# Antibody mutations at the surface of a Kazal domain

A threonine in a helical turn lay at the centre of the site, touched by both chains of the starting antibody Fv. The target was a Kazal domain protein from Flavobacteriales, possibly represented by only one domain. All structures and binding changes were computed, and none was checked by measurement.

Target: MVSCNKPLNCVPTPSSNNGICIDSTLIVDNGVCTEEWNPVCGCNGVTYSNSCHATIFGGVTSYVPGECCD

Starting Fv: VH: EVQLQQSGAELVKPGASVKLSCKASGYDFTDQVMHWVKQRPGRGLEWIGRIIPEFDIAKYNLKFKSKATLTVDKPSSTAYMQLSSLTSEDSAVYYCARRDILGGIAMDYWGQGTTLTVSS VL: QAVVTQESALTTSPGETVTLTCRSSTGAVTTDTYRNWVQEKPRHLFTGLIGGIGNRVPGVPARFSGSLIGNKAALTITGAQTEDEAIYFCALHDGGEWVFGGGTKLTVL

Predicted structure:
Amino acid sequence: MVSCNKPLNCVPTPSSNNGICIDSTLIVDNGVCTEEWNPVCGCNGVTYSNSCHATIFGGVTSYVPGECCD
Amino acid sequence: EVQLQQSGAELVKPGASVKLSCKASGYDFTDQVMHWVKQRPGRGLEWIGRIIPEFDIAKYNLKFKSKATLTVDKPSSTAYMQLSSLTSEDSAVYYCARRDILGGIAMDYWGQGTTLTVSS
Amino acid sequence: QAVVTQESALTTSPGETVTLTCRSSTGAVTTDTYRNWVQEKPRHLFTGLIGGIGNRVPGVPARFSGSLIGNKAALTITGAQTEDEAIYFCALHDGGEWVFGGGTKLTVL
């Protein structure tokens, strides 16, 4: 039987630091990020297209390279 | 042993520009936010802005948007603030302060301050 | 822009509990309002005490705590010590900007 898994390159959701995953003060209205696909998995379990999007649009304080498995 | 070492005192003439520096050590410079704060006697503290060194993206207090420019040099772990079109109102002590987003979103470590005097 | 207001001066004695407050002109300080409490000692020695929504900075003595009292942010020193004599600044995050109060000079006699 073939087991069904998340994509082989997916990563587990990382821990938030001291329980603080989202810091809205990181968000920049009208901020500009590259459109590069270099995904990161945020501590909130959301895959972002790159670390800039996670940070200045998402306010995410902790992320790791790769797509979230969840 | 987080340290923020700021550049020395400056005496400048009105209308000039100055570039102040803040060299960080004891932590990964690109992992934290750097704030800049102005202190004048009797006026308390004013937040100038902050920069996210990883992306070289700054946000400014609207009052300072045409006065201050925040930049970083990642290889040297150094933050810079340029102040332009100096007037006597710009005479102050200027601080850099690290905001630790990992440890509760606090301005936990501060530099020693740089005194700027704009002589009329 | 908001105006952040703090007591200009307070006096306490060693061992007593003292509370400093911080209010915004634009509205109540709530559980969602990011805030900072910063201590200034002589010769421009600044130290962060409290950040976020009231989190103590690691290494700051447990006698310092952040809270809300009514519509204001509060810094409480439980069992004040003579070395706590300093100026205490509050900063509130409002409208995408940080606004500092005028500072409270705490005297410990």

Numbering runs sequentially along each chain. Residues marked heavy or light belong to the antibody, and all others to the target. Each mutant was compared with its parent, the best design up to that point.

## Heavy I101F and G103A, light Y34A and H93Q

Following these mutations, the complex was predicted to be less stable. In the parent, heavy Ile101 and Gly103 (CDR-H3) met Leu26 and grazed Asn18, respectively. Light Tyr34 (CDR-L1) hydrogen-bonded to the Ile22 backbone and covered Asp23 and Thr25, while light His93 (CDR-L3) also lay against Thr25. The mutant could not be placed reliably, leaving the cause unresolved.

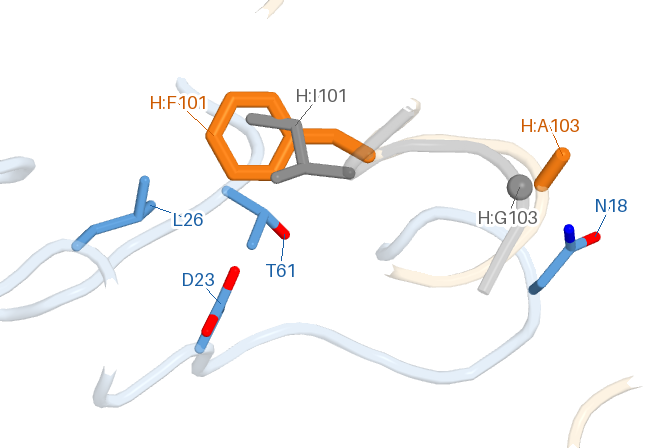
Heavy I101F and G103A, overlaid on the parent's pose near Asn18, Asp23, Leu26 and Thr61, with old side chains gray, new ones orange and target residues blue. Only one of the repeated predictions is pictured each time, with dashes for its possible hydrogen bonds; the description keeps to bonds found in a majority of the models.

## Heavy I52N and L102N, light Y34K and H93N

This sequence was predicted to bind more loosely. Heavy Ile52 (CDR-H2) had brushed Leu26, Thr55 and Ile56, and heavy Leu102 had contacted Asn17 and Asn18. No dependable pose emerged. Both light-chain rings had again been replaced, possibly leaving Thr25 poorly covered.

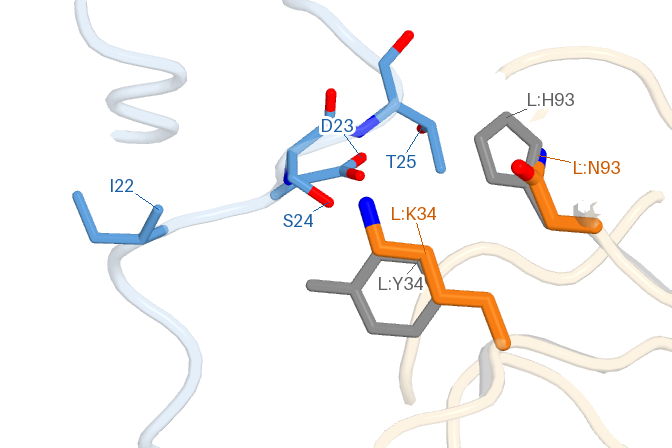
Light Y34K and H93N, overlaid on the parent's pose near target residues Ile22 to Thr25.

## Heavy I57V and R99Y, light I53R and H93F

Affinity was estimated to be far higher than the parent's. Heavy Tyr99 gave up the arginine's salt bridge to Asp23 but lay against that residue and hydrogen-bonded to it and Thr25. Heavy Val57 retained the contacts with Val28 and Ile56, light Phe93 those with Thr25, and light Arg53 (CDR-L2) newly grazed Ile22.

Heavy Arg50 and light Tyr34 gained hydrogen bonds to the Leu26 and Ser24 backbones, respectively, while heavy Glu54 lost its bond to Tyr63. A closer fit around the turn may have helped, although no mutation was isolated. This mutant became the parent.

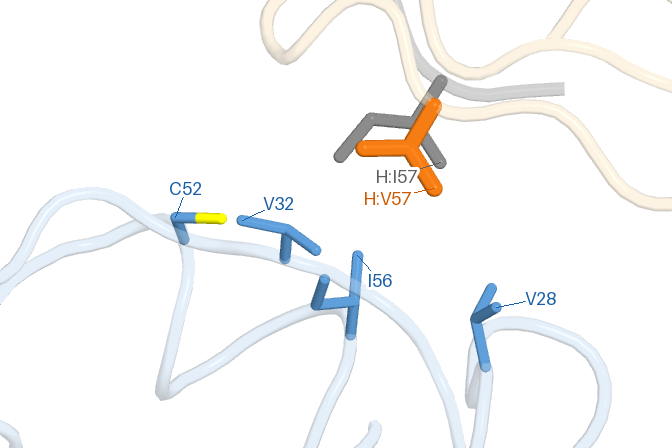
Heavy I57V with target Val28, Val32, Cys52 and Ile56.

## Light Y34N

The predicted verdict was weaker binding. Light Asn34 hydrogen-bonded to Ser24 and touched Thr25, but lacked the tyrosine's bond to Ile22 and its packing against Asp23 and Ser24. The small amide probably covered too little of the turn.

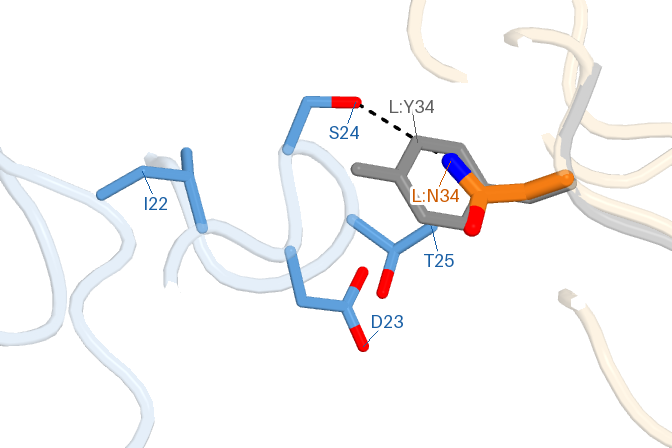
Light Y34N with target Ile22, Asp23, Ser24 and Thr25.

## Heavy Y99N and L102N

Introduced together, these mutations compromised predicted affinity. Heavy Asn102 hydrogen-bonded to Asn17 and, through its backbone, to Asn18, which the leucine had only brushed in this parent. Heavy Asn99, however, made no lasting contact. Losing the tyrosine's hold on Asp23 and Thr25 apparently outweighed the gain.

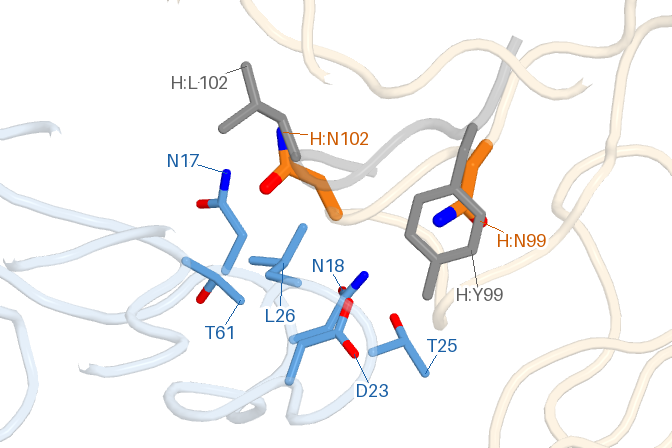
Heavy L102N and Y99N with target Asn17, Asn18, Asp23 and Thr25.

## Heavy I105A, light Y34H

The modelled complex became more stable. Light His34 lost the bond to Ile22 but hydrogen-bonded to Ser24 and, unlike asparagine, still rested on both Asp23 and Thr25. Heavy Ala105 left Ile20 and only skimmed Asp23. These contacts did not explain the gain, and neither mutation was tested alone. Both were carried forward, and in this new parent light Arg53 lay against Ile20.

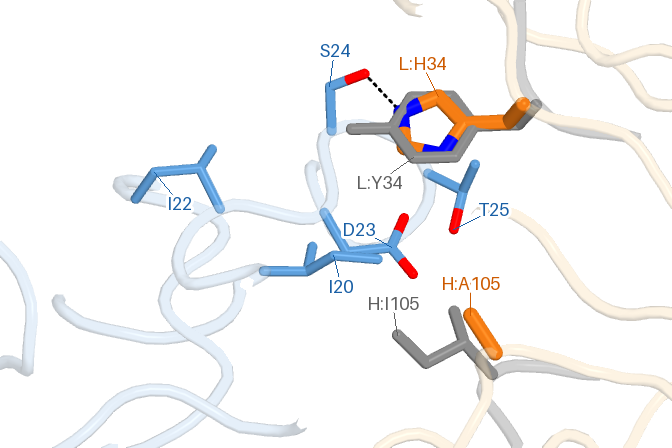
Light Y34H and heavy I105A with target Ile20 and Ile22 to Thr25.

## Heavy F55W, Y99R and L102A, light R53F

This sequence was expected to bind far more loosely, and its position on the target was uncertain. Heavy Phe55 (CDR-H2) had rested on the helical residues Ser51, Cys52 and Thr55, where tryptophan may have been too bulky. The contacts of heavy Tyr99 with Asp23 and light Arg53 with Ile20 were also at stake, whereas heavy Leu102 had made only faint contact.

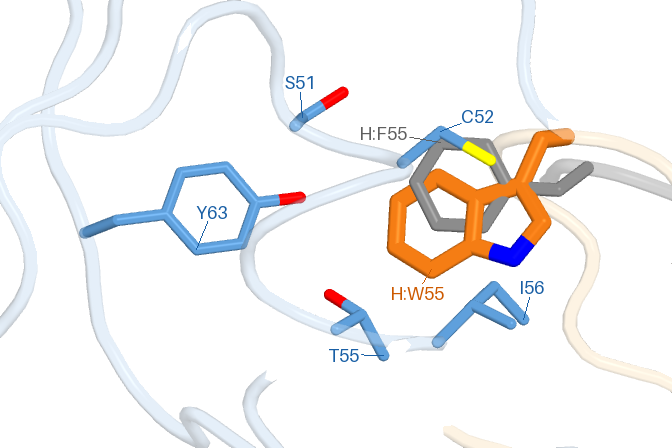
Heavy F55W with target Ser51, Cys52, Thr55, Ile56 and Tyr63.

## Heavy E54L, F55Y and L102N, light H34M

Estimated affinity stayed close to that of the parent, which was retained. Heavy Tyr55 kept the helix packing and added hydrogen bonds to Ser51 and Tyr63, and the heavy Asn102 backbone bonded to Asn17. Heavy Leu54 lost the glutamate's bond to Tyr63, which this parent had regained. Light Met34 covered Asp23 and Thr25 without bonding to Ser24. Gains and losses may have cancelled.

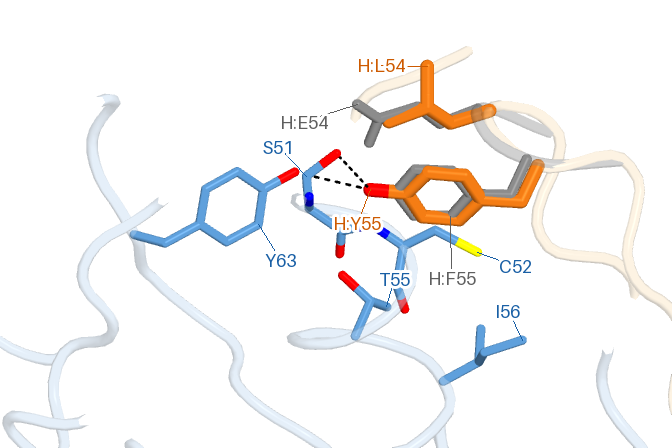
Heavy F55Y and E54L with target Ser51, Cys52, Thr55 and Tyr63.

## Heavy R50G and Y99M

Binding was predicted to worsen. Heavy Arg50 (CDR-H2) had hydrogen-bonded to the Thr25 and Leu26 backbones, and heavy Tyr99 to Asp23. Neither replacement held a stable contact, and light His34 lost its bond to Ser24. Glycine and methionine lack side-chain donors, which plausibly left these target oxygens without partners.

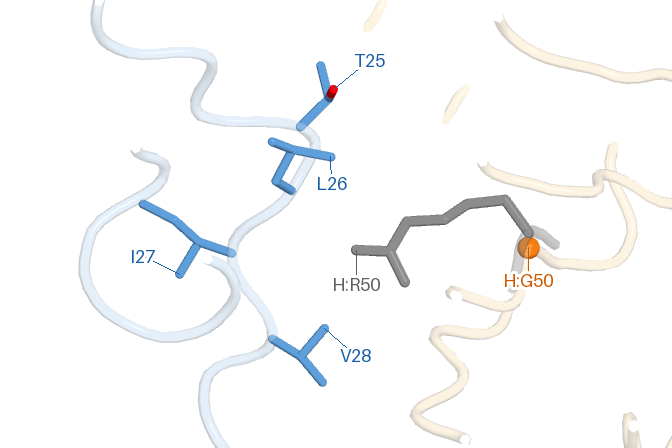
Heavy R50G with target Thr25, Leu26, Ile27 and Val28.

## Heavy G104D

Predicted affinity was essentially conserved. Like the glycine, heavy Asp104 only grazed Asn18, suggesting a peripheral position that tolerated charge. Light Arg53 gained a hydrogen bond to the Ile20 backbone without evident benefit, and the parent was kept.

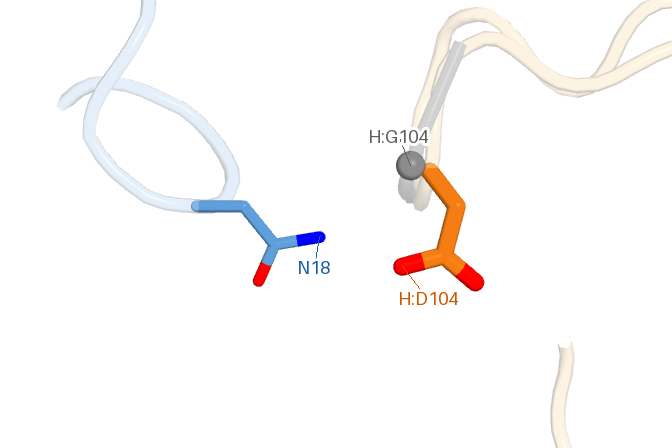
Heavy G104D with target Asn18.

## Heavy Y99H

Following this mutation, the computed complex was less stable. Heavy His99 still hydrogen-bonded to Asp23 but no longer packed against it. Light Arg53 also left Ile20, while heavy Ile101 reached Thr61. The hydrogen bond alone thus seemed insufficient, and the larger ring probably supplied useful surface contact.

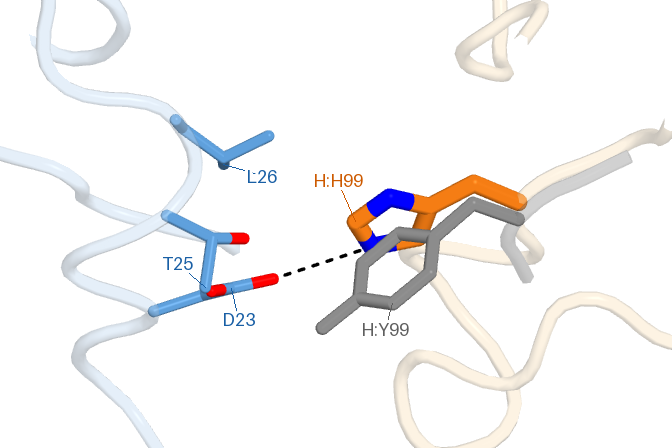
Heavy Y99H with target Asp23, Thr25 and Leu26.

## Heavy R50N and I52A, light F93L and W98L

The mutant was predicted to bind far more loosely and yielded no trustworthy pose. Light Phe93 and Trp98 had both pressed on Thr25, heavy Arg50 had bonded to the backbone there, and heavy Ile52 had brushed Leu26. Shrinking them together probably dismantled the pocket around the threonine.

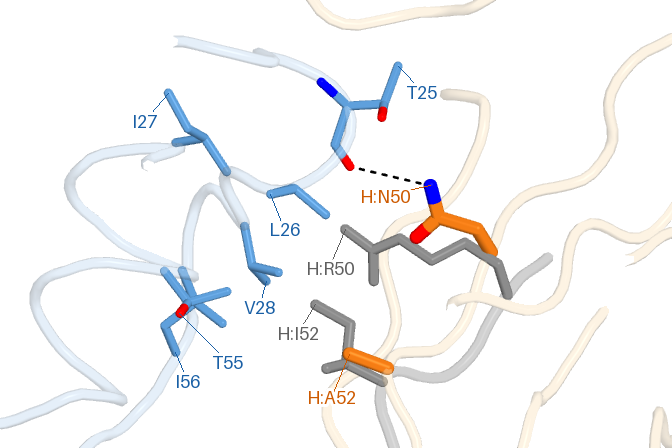
Heavy R50N and I52A with target Thr25 to Val28, Thr55 and Ile56.

## Heavy F55Y, Y99K and L102D, light R53E

Estimated affinity fell far below the parent's, and no reliable new contacts could be assigned. Heavy Tyr55 had been accommodated earlier, making it a less likely cause. Heavy Lys99 removed the ring beside Asp23, and the added carboxylates, one replacing the Ile20 contact of light Arg53, may have suited this acidic target poorly.

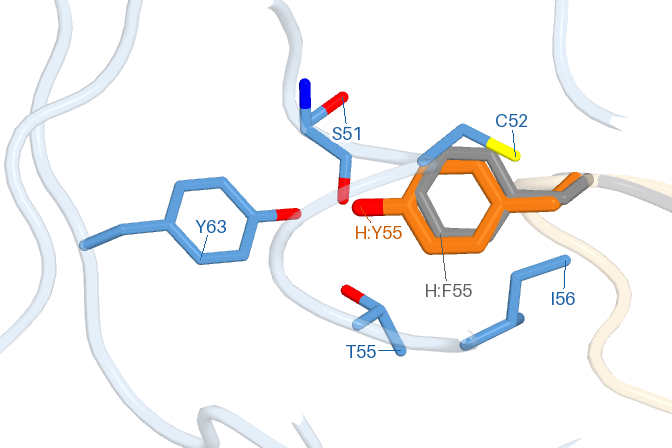
Heavy F55Y, overlaid on the parent's pose near Ser51, Cys52, Thr55 and Tyr63.

## Heavy R50Y

The computed verdict was improved binding. Heavy Tyr50 preserved the arginine's hydrogen bonds to the Thr25 and Leu26 backbones and added packing against Thr25 and Val28. Its hydroxyl presumably served the polar role while its ring covered nonpolar surface. This mutant became the parent.

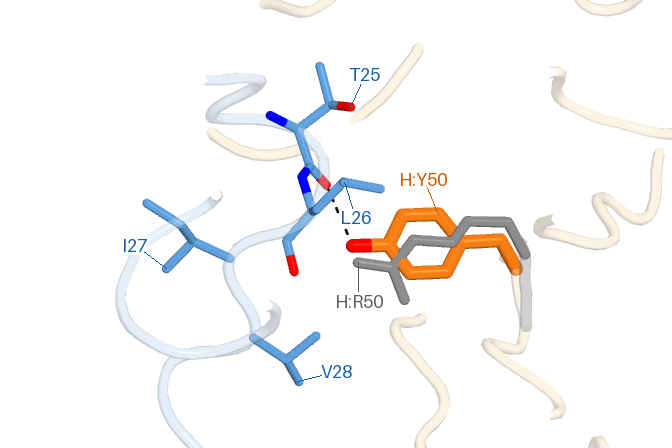
Heavy R50Y with target Thr25, Leu26, Ile27 and Val28.

## Heavy Y50R and G103D, light R53T and F93Y

These mutations reduced predicted affinity. Heavy Arg50 kept the backbone bonds but lost the ring's packing, consistent with the preceding result. Light Thr53 did not reach Ile20, light Tyr93 still met Thr25, and heavy Asp103 gained a hydrogen bond to Asn18. Heavy Lys59 and light His34 lost their bonds to the Ile27 backbone and Ser24, respectively, so the cost may have been shared.

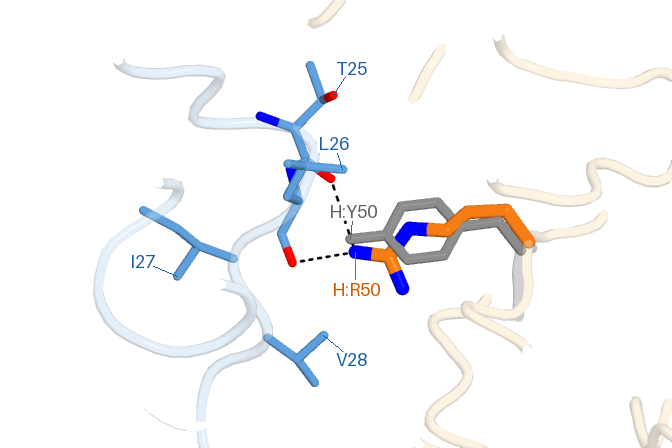
Heavy Y50R with target Thr25, Leu26, Ile27 and Val28.

## The resulting design and the target's preferences

The best design carried heavy R50Y, I57V, R99Y and I105A with light Y34H, I53R and H93F. It was predicted to bind far better than the starting Fv, through a confidently modelled interface.

Sequence: VH: EVQLQQSGAELVKPGASVKLSCKASGYDFTDQVMHWVKQRPGRGLEWIGYIIPEFDVAKYNLKFKSKATLTVDKPSSTAYMQLSSLTSEDSAVYYCARYDILGGAAMDYWGQGTTLTVSS VL: QAVVTQESALTTSPGETVTLTCRSSTGAVTTDTHRNWVQEKPRHLFTGLIGGRGNRVPGVPARFSGSLIGNKAALTITGAQTEDEAIYFCALFDGGEWVFGGGTKLTVL

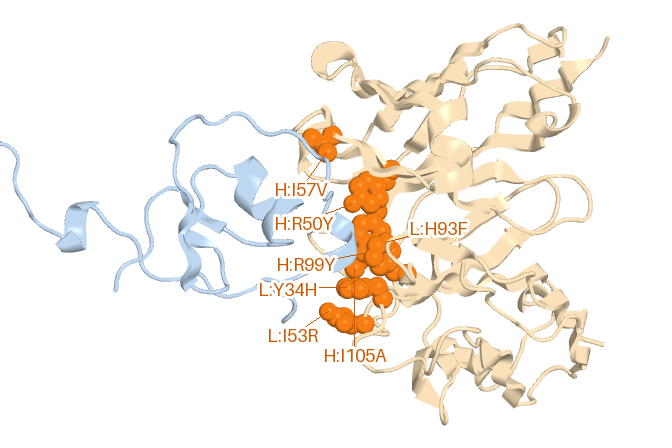
The final complex, with the target pale blue, the Fv pale orange and side chains that differ from the start as orange spheres.

The predictions favored an aromatic enclosure around the stretch from Asp23 to Val28. Tyrosines at heavy 50 and 99, each combining a hydrogen bond donor with broad packing, had the clearest support. Light 34 was best served by a side chain that covered Asp23 and Thr25, as histidine did while bonding to Ser24. Light Phe93 and Trp98 completed the pocket around Thr25.

Around this core, the favored design placed nonpolar heavy Phe55 on the Ser51 helix, heavy Val57 on Val28 and Ile56, and heavy Ile101 on Leu26. Longer side chains, heavy Lys59 and light Arg53, reached Ile27 and Ile20. Extra hydrogen bonds near Asn17 and Asn18 accompanied no net predicted gain. The models argued against very small residues at heavy 50 or light 34, against stripping the rings around Thr25, and against trading heavy Tyr99 for a positive charge simply to match Asp23.